The target was a DNA-binding methylated-DNA–cysteine S-methyltransferase from Basidiomycota, or possibly one domain of it. Its binding site combined helical surfaces with a long, acidic loop at the end of the sequence.

Target sequence: MAAQPFDAAQFHAHVYQIVRLIPSGHVTSYGHIARLAGSPSHSRMVGSALKYLQDDSVPWQRVIGASGAISERGDGGQGARRQADRLREEGVEVTEPQGAGVGVGGQFKVSLSTYGWFPESVQLEDE

Starting antibody Fv: VH: QVQLQQSGPRLVRPSQTLSLTCAISGDSVSNKDFAWSWIRQSPSRGLEWLGRTYYNRRWKNDYAVSVKSRITVNPDTSRNQFTLQLNSVTPEDTALYYCARTDITGVKPGFDYWGQGTLVTVSS VL: QSALTQPASVSGSPGQSITISCTGTSSDDVDLGLITWYQQHPDKAPKVLLYYVSRRYSGVSSRFSGSKSGNTASLTISGLQAEDQADYHCSSTTDYLLRVFGGGTKLTVL

The two are predicted to dock like this:
């Protein structure tokens, strides 16, 4: 059987569906979303899909790094702080950066063992 | 209260098919929140997950790479049970076989209910 | 070779704390945030203890706790008791959401 080409548009649609399923007060990782979307090697594309997002119904703030770190955005820490604030509004404890601050080695952190959500399967619709 | 009750033969000859059944009470095999797995245990390999069946818009299966070419797990909604078929067995398939349930929605993952276990010997 | 490595055995005396490790062979192969832990007494099916690394199932004693650091998850049993003598198993999923188990650890209470 011939391999199917990667369908980036369908992948993005699946990412948005998965992110909408993350319960309030919980977080998951970019890598786990890629696994649920059937493309474990495309975790960086999850970040890309969320970067271009303009739909308020998609709770992008609930997606963080596999270490529990809120991702850098190259904007001096503004995006990471915005994400931390939105998570705190949901009752998620976010630990402040230590040392040199955001973008130099200090990152906002969330406990995945306390706040994590990692389902083994979700129902996805092909759009 | 959920209970899993296993049945099936305890002795199988090499090259034959190992067949086991797991009957479910207190839940439905078609419950979309759970998957239904077969797990075996041997002294040399410990616990080994073999595969599962679950309903997610349609019936789906996942199988461990080590047995993928030989295994089938099927639901039976009319009898509220699921089965293991393992083809072309060898003495290395001798093990204590369990069925078990796991939450797949992310609410509370883990194998929370297990069958009683069936020791299957593969021998001439 | 299992994707999750556990020590074959550990031992401790009543009242002590002991720790059982569960190490991934690569962080890309298994998700240690999905670690579950099981206790298995002789001739019985495993019983789930923890999920999501550190969350206890209902009815599980607070003497059982879990943690994760780097590529290793740990089960800690504090105030060790005779009934804790059992086999302990860790489990997680692969990149394709297939289940895997560690090799198991036999705990002996001296």
């Amino acid at each position: 059987m011939a391999a199917q080409p990667f369908d980036a548009a369908q992948f993005h649609a699946h990412v948005y569906q998965i992110v909408r399923l993350i319960p309030s007060g919980h977080v998951t990782s970019y890598g786990h979303i890629a696994r649920l979307a059937g493309s474990p090697s495309h975790s960086r594309m999850v970040g890309s899909a969320l970067k271009y997002l303009q739909d308020d119904s998609v709770p992008w703030q609930r997606v963080i790094g596999a270490s529990g770190a809120i991702s850098e955005r190259g904007d001096g820490g503004q995006g990471a702080r915005r994400q931390a604030d939105r998570l705190r509004e949901e009752g998620v404890e976010v630990t402040e950066p230590q040392g040199a601050g955001v973008g130099v080695g200090g990152q906002f952190k969330v406990s995945l063992s306390t706040y994590g959500w990692f389902p083994e399967s979700v129902q996805l619709e092909d759009e | 209260q959920v209970q899993l009750q296993q049945s099936g033969p305890r002795l199988v000859r090499p090259s034959q098919t190992l067949s086991l059944t797991c009957a479910i009470s207190g839940d439905s095999v078609s419950n979309k929140d759970f998957a239904w797995s077969w797990i075996r245990q041997s002294p040399s390999r410990g616990l080994e997950w073999l595969g599962r069946t679950y309903y997610n818009r349609r019936w789906k299966n996942d199988y461990a790479v080590s047995v993928k070419s030989r295994i089938t797990v099927n639901p039976d909604t009319s009898r509220n049970q699921f089965t293991l078929q393992l083809n072309s067995v060898t003495p290395e398939d001798t093990a204590l076989y369990y069925c078990a349930r796991t939450d797949i929605t992310g609410v509370k993952p883990g194998f929370d209910y297990w069958g009683q276990g069936t020791l299957v010997t593969v021998s001439s | 070779q299992s994707a999750l490595t556990q020590p074959a055995s550990v031992s401790g005396s009543p009242g002590q704390s002991i720790t059982i490790s569960c190490t991934g062979t690569s962080s890309d192969d298994v998700d240690l945030g999905l670690i579950t832990w099981y206790q298995q007494h002789p001739d019985k099916a495993p019983k789930v203890l923890l999920y999501y690394v550190s969350r206890r199932y209902s009815g599980v004693s607070s003497r059982f706790s879990g943690s994760k650091s780097g590529n290793t998850a740990s089960l800690t049993i504090s105030g060790l008791q005779a009934e804790d003598q059992a086999d302990y198993h860790c489990s997680s999923t692969t990149d394709y959401l297939l289940r895997v188990f560690g090799g198991g650890t036999k705990l002996t209470v001296l």

Numbering is sequential along each chain and follows no antibody scheme. Every structure and every effect on binding described here was computed, with no experiment behind it.

In the starting model, the light chain met target R35, L36 and P40, along with the stretch from S113 to F118. The heavy chain followed the target loop from E120 to E125. The chains converged on target E120, which formed salt bridges with heavy-chain R52 and light-chain R99.

## Trial 1: heavy-chain N56R

Heavy-chain N56R, in CDR-H2, was predicted to improve binding over the starting design. Asparagine had hydrogen-bonded to target S121, Q123 and the V122 backbone, whereas arginine bonded to the S121 backbone. Nearby, heavy-chain K60 gained a salt bridge with target E127, while heavy-chain R57 lost its bridge to target E125. Extra positive charge may have suited the acidic loop, but this exchange of contacts did not clearly explain the gain. The variant became the current lead.

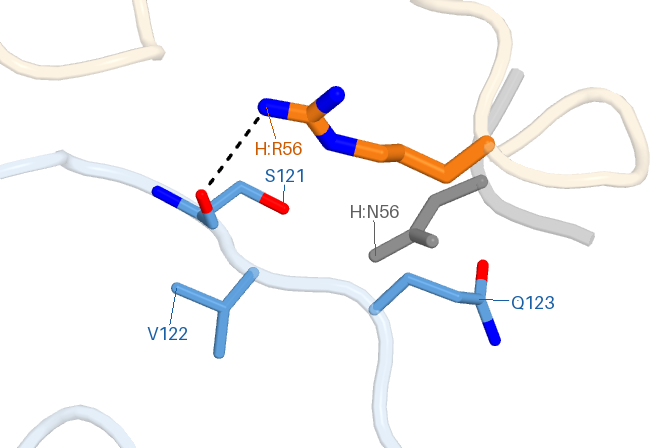
Heavy-chain N56R beside target S121, V122 and Q123, with the old side chain gray, the new one orange and target residues blue. Each close-up shows one of several predicted models, with close polar atoms joined by dashes; the text counts only contacts that most of the models share.

## Trial 2: light-chain T93R

The binder bearing light-chain T93R, in CDR-L3, fell far short of the current lead in predicted binding. Threonine had rested against target E120. Although arginine could in principle pair with that glutamate, the variant could not be placed reliably on the target. The long side chain may have crowded a spot already served by other arginines, and threonine was kept.

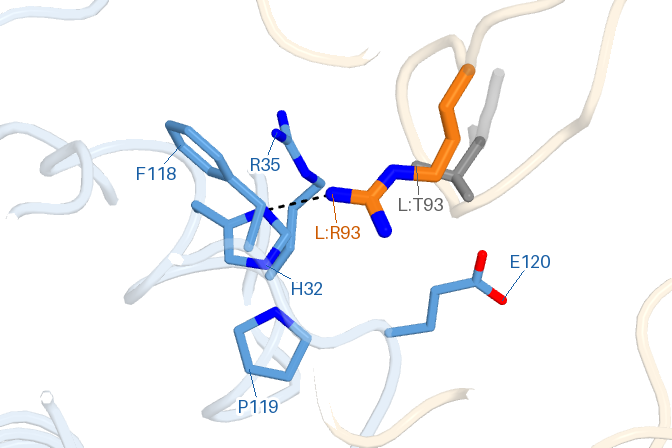
Light-chain T93R with target H32, R35, F118, P119 and E120.

## Trial 3: heavy-chain T105S

With heavy-chain T105S, in CDR-H3, the design ranked above the current lead in modelled binding. Serine preserved threonine's backbone hydrogen bond to target W117. Elsewhere, light-chain R55 settled against target S113, and heavy-chain I104 stopped packing against target S121. Shedding a methyl group perhaps let the loop sit more comfortably. The replacement was carried forward.

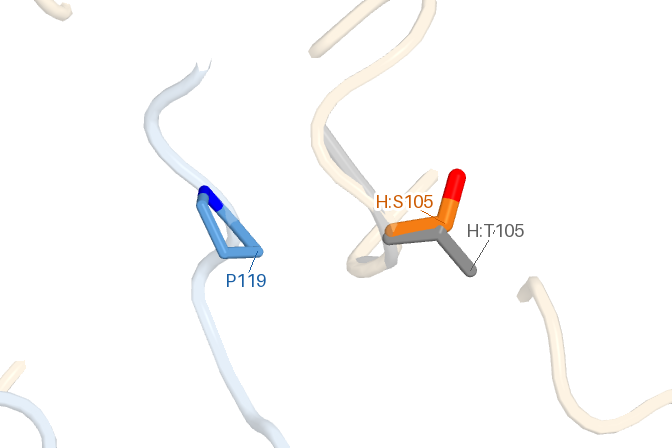
Heavy-chain T105S beside target P119.

## Trial 4: heavy-chain S105M

Heavy-chain S105M was predicted to weaken binding greatly. Serine had made the backbone hydrogen bond to target W117, but methionine left no trustworthy model of the complex. Taken with the threonine result, this suggested that the position had room for only a small side chain. Serine stayed.

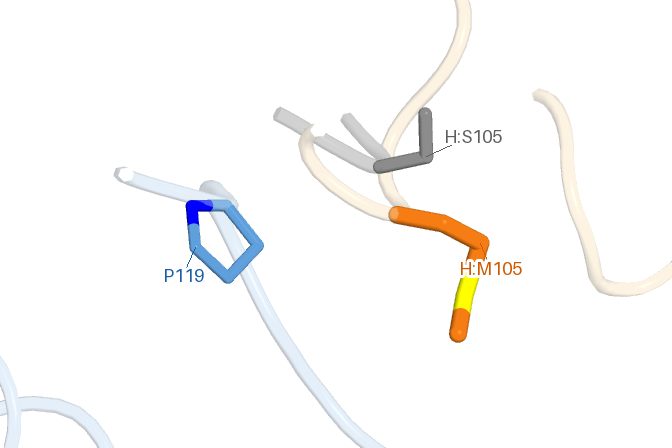
Heavy-chain S105M beside target P119.

## Trial 5: heavy-chain T102R, light-chain R55Q and L97Y

The binder bearing heavy-chain T102R with light-chain R55Q and L97Y performed much like the current lead in the predictions. In CDR-H3, arginine formed a salt bridge with target E120, which threonine had only grazed. In CDR-L2, glutamine kept the hydrogen bond to the target S113 backbone but lost that to T114. In CDR-L3, tyrosine merely brushed target R35, where leucine had packed against R35, L36 and E120.

The binder also shifted, and light-chain D31 lost its salt bridge to target R35. Gains and losses may have cancelled, but the individual effects could not be separated. None of the replacements was kept.

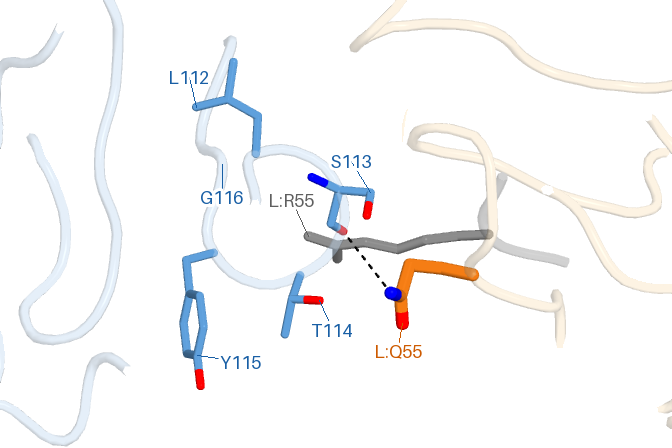
Light-chain R55Q with target L112 through G116.

## Trial 6: light-chain S54A

With light-chain S54A, in CDR-L2, the design ranked alongside the current lead in computed binding. Serine had hydrogen-bonded to target S113, and alanine made no lasting contact, so that bond apparently contributed little. The current lead was unchanged.

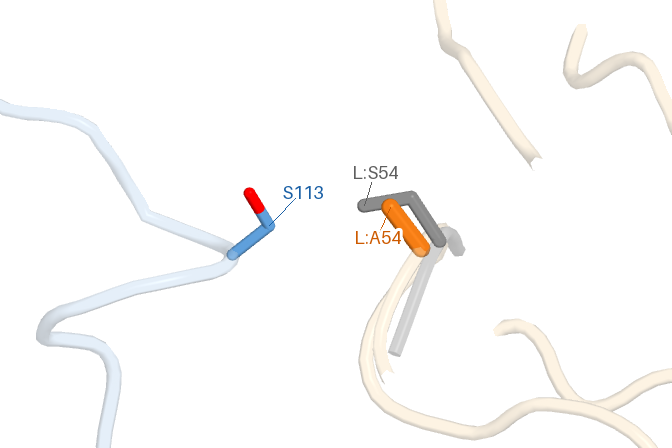
Light-chain S54A beside target S113.

## Trial 7: heavy-chain T102L

Heavy-chain T102L improved predicted binding. Leucine, like threonine, scarcely reached target E120, so direct contact did not explain the result. Elsewhere, heavy-chain R57 gained a hydrogen bond to the target E125 backbone, while hydrogen bonds from heavy-chain I104 to target S121 and from light-chain D31 to target H32 disappeared. An indirect effect on how CDR-H3 sat was possible. This variant became the current lead.

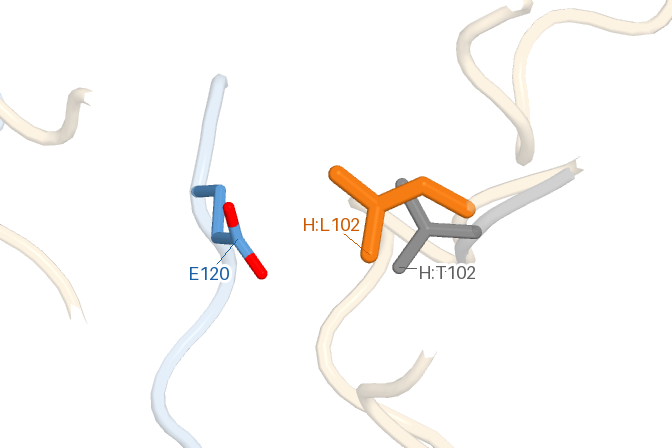
Heavy-chain T102L beside target E120.

## Trial 8: light-chain R55H

The binder bearing light-chain R55H was predicted to underperform the current lead. Arginine had lain against target S113 and hydrogen-bonded to the backbones of S113 and T114. Histidine retained only the bond to S113, probably because its shorter, stiffer side chain could not span the same stretch. Arginine was retained.

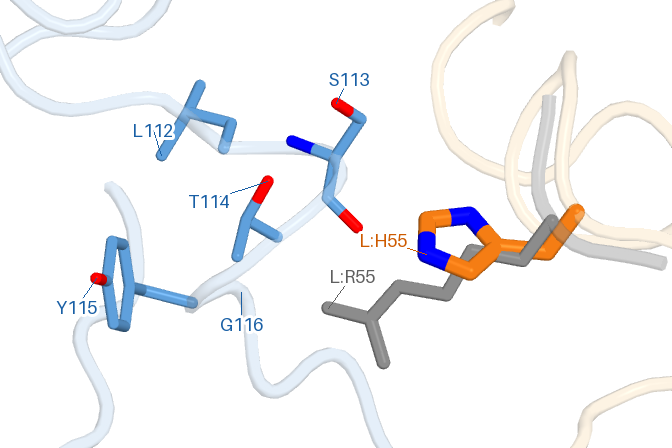
Light-chain R55H with target L112 through G116.

## Trial 9: light-chain S54A

With light-chain S54A, now on a background containing heavy-chain L102, the design was expected to bind about as well as the current lead. Both serine and alanine only skimmed target S113, leaving little for the hydroxyl to contribute. The replacement was not adopted here.

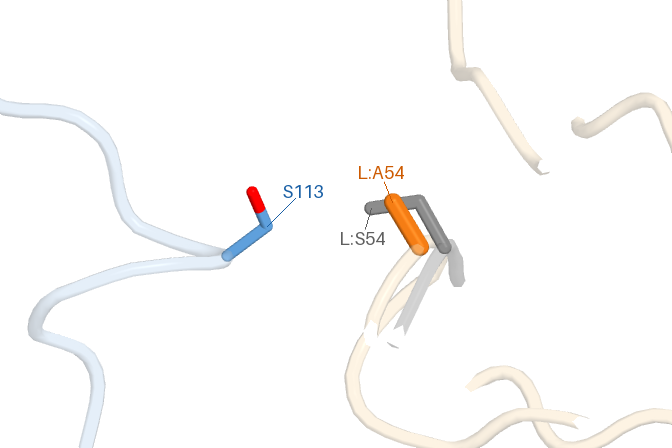
Light-chain S54A next to target S113.

## Trial 10: light-chain L32I

Light-chain L32I, in CDR-L1, had no appreciable effect on predicted binding. Leucine had made glancing contact with target H32, R35 and F118, and isoleucine had no persistent partner. The position seemed peripheral to the interface, and leucine stayed.

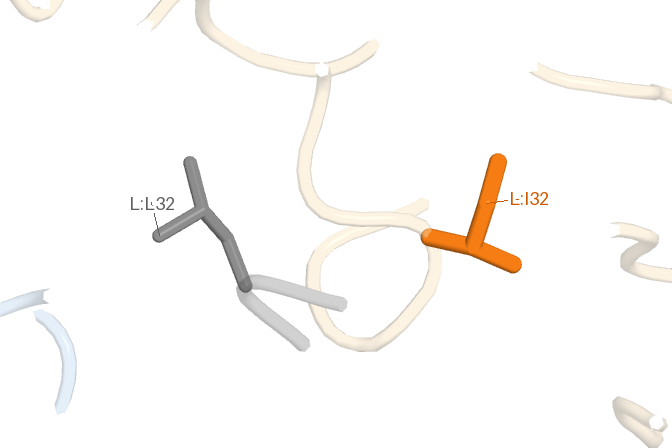
Light-chain L32I, with the old binder laid onto the new pose and no target residue near enough to draw.

## Trial 11: heavy-chain L102P

The binder bearing heavy-chain L102P roughly matched the current lead in modelled binding. Proline gave up leucine's faint contact with target E120, and light-chain R55 lost its hydrogen bond to the target T114 backbone. Tolerance of proline suggested that the earlier gain did not require leucine's particular shape. Leucine nevertheless remained.

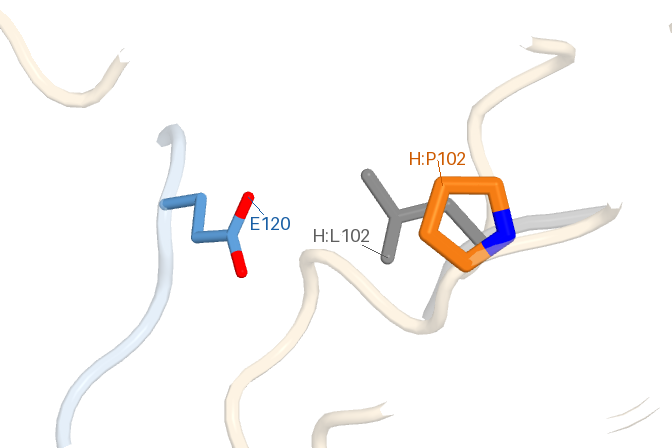
Heavy-chain L102P beside target E120.

## Trial 12: heavy-chain R56G

With heavy-chain R56G, the design ranked about level with the current lead in predicted binding. Arginine had hydrogen-bonded to target S121 and packed against S121 and Q123, while glycine hardly reached Q123. Heavy-chain R57 also lost contacts with target Q123 and E125, though heavy-chain K60 gained a hydrogen bond to target Q123.

This argued against charge alone explaining the first trial. Arginine and glycine may each have allowed a loop arrangement that asparagine did not. Arginine was kept.

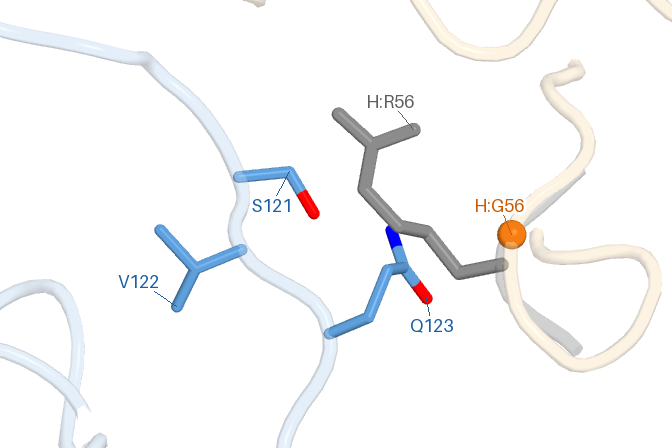
Heavy-chain R56G with target S121, V122 and Q123.

## Trial 13: heavy-chain K32T, light-chain G33N and S54A

Heavy-chain K32T with light-chain G33N and S54A improved computed binding. In CDR-L1, where glycine had made no stable contact, asparagine hydrogen-bonded to the target A66 backbone and nestled against target L112 and F118. Heavy-chain position 32, in CDR-H1, had no regular target partner before or after, and light-chain position 54 still only brushed target S113.

The new amide's reach made G33N the most plausible contributor, although no variant isolated it. All three replacements were carried forward.

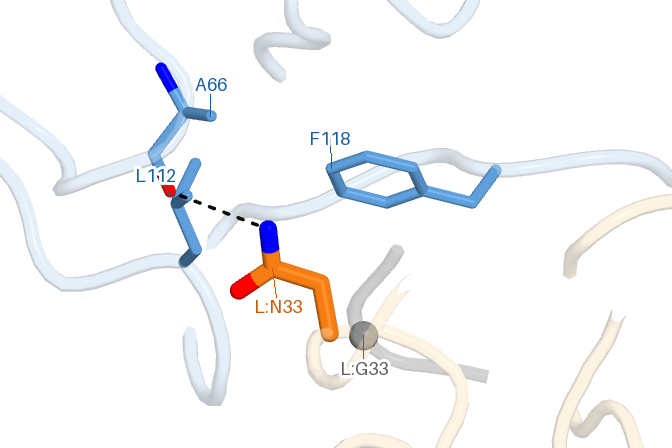
Light-chain G33N with target A66, L112 and F118.

## Trial 14: light-chain L97D

The binder bearing light-chain L97D was predicted to underperform the current lead by a wide margin. Aspartate traded leucine's packing against target R35, L36 and E120 for a salt bridge with R35. Light-chain T94 gained a backbone hydrogen bond to that same arginine, but light-chain D95 lost its salt bridge to it and light-chain D31 its packing. The new acid probably competed with an existing partner while placing negative charge near target E120 and removing hydrophobic contact. Leucine was retained.

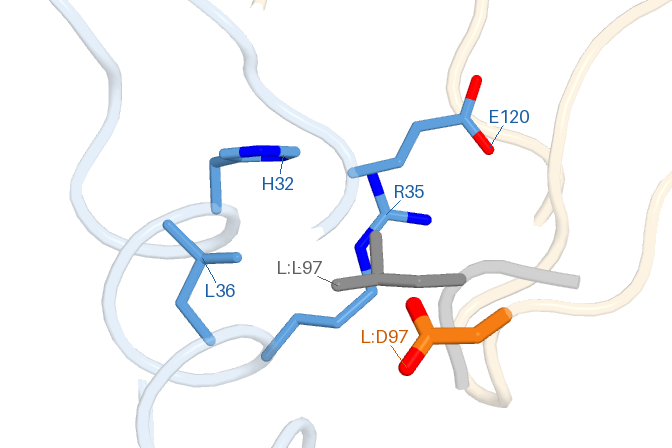
Light-chain L97D with target H32, R35, L36 and E120.

## The resulting design and the target's preferences

The best design overall came from trial 13 and ranked far above the start in predicted binding, with a confidently modelled interface. It carried heavy-chain K32T, N56R, T102L and T105S, and light-chain G33N and S54A.

Final sequence: VH: QVQLQQSGPRLVRPSQTLSLTCAISGDSVSNTDFAWSWIRQSPSRGLEWLGRTYYRRRWKNDYAVSVKSRITVNPDTSRNQFTLQLNSVTPEDTALYYCARLDISGVKPGFDYWGQGTLVTVSS VL: QSALTQPASVSGSPGQSITISCTGTSSDDVDLNLITWYQQHPDKAPKVLLYYVARRYSGVSSRFSGSKSGNTASLTISGLQAEDQADYHCSSTTDYLLRVFGGGTKLTVL

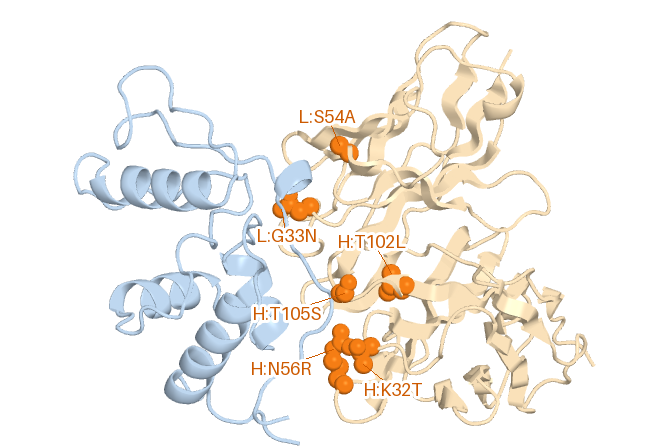
The whole final complex, with the target pale blue, the binder pale orange and side chains that differ from the start as orange spheres.

The favored model met the target's acidic loop with basic residues: heavy-chain R52 and light-chain R99 at target E120, and heavy-chain K60 at target E127. Acidic light-chain D31 and D95 paired with target R35. Packing came from heavy-chain I104 at target E120, light-chain L34 and Y52 at target F118, and light-chain Y96 at target P40. These positions were never varied, so their importance was inferred from contacts.

Among the varied positions, the predictions favored a small serine at heavy-chain 105, a compact threonine at light-chain 93, hydrophobic leucine at light-chain 97 and a long hydrogen-bond donor at light-chain 55, probably joined by asparagine at light-chain 33. Heavy-chain 56 accepted arginine or glycine, and heavy-chain 102 leucine or proline, while light-chain 32 and 54 tolerated conservative changes. The predictions disfavored histidine at light-chain 55 and, much more strongly, methionine at heavy-chain 105, arginine at light-chain 93 and aspartate at light-chain 97, even though the last two had an opposite charge nearby on the target.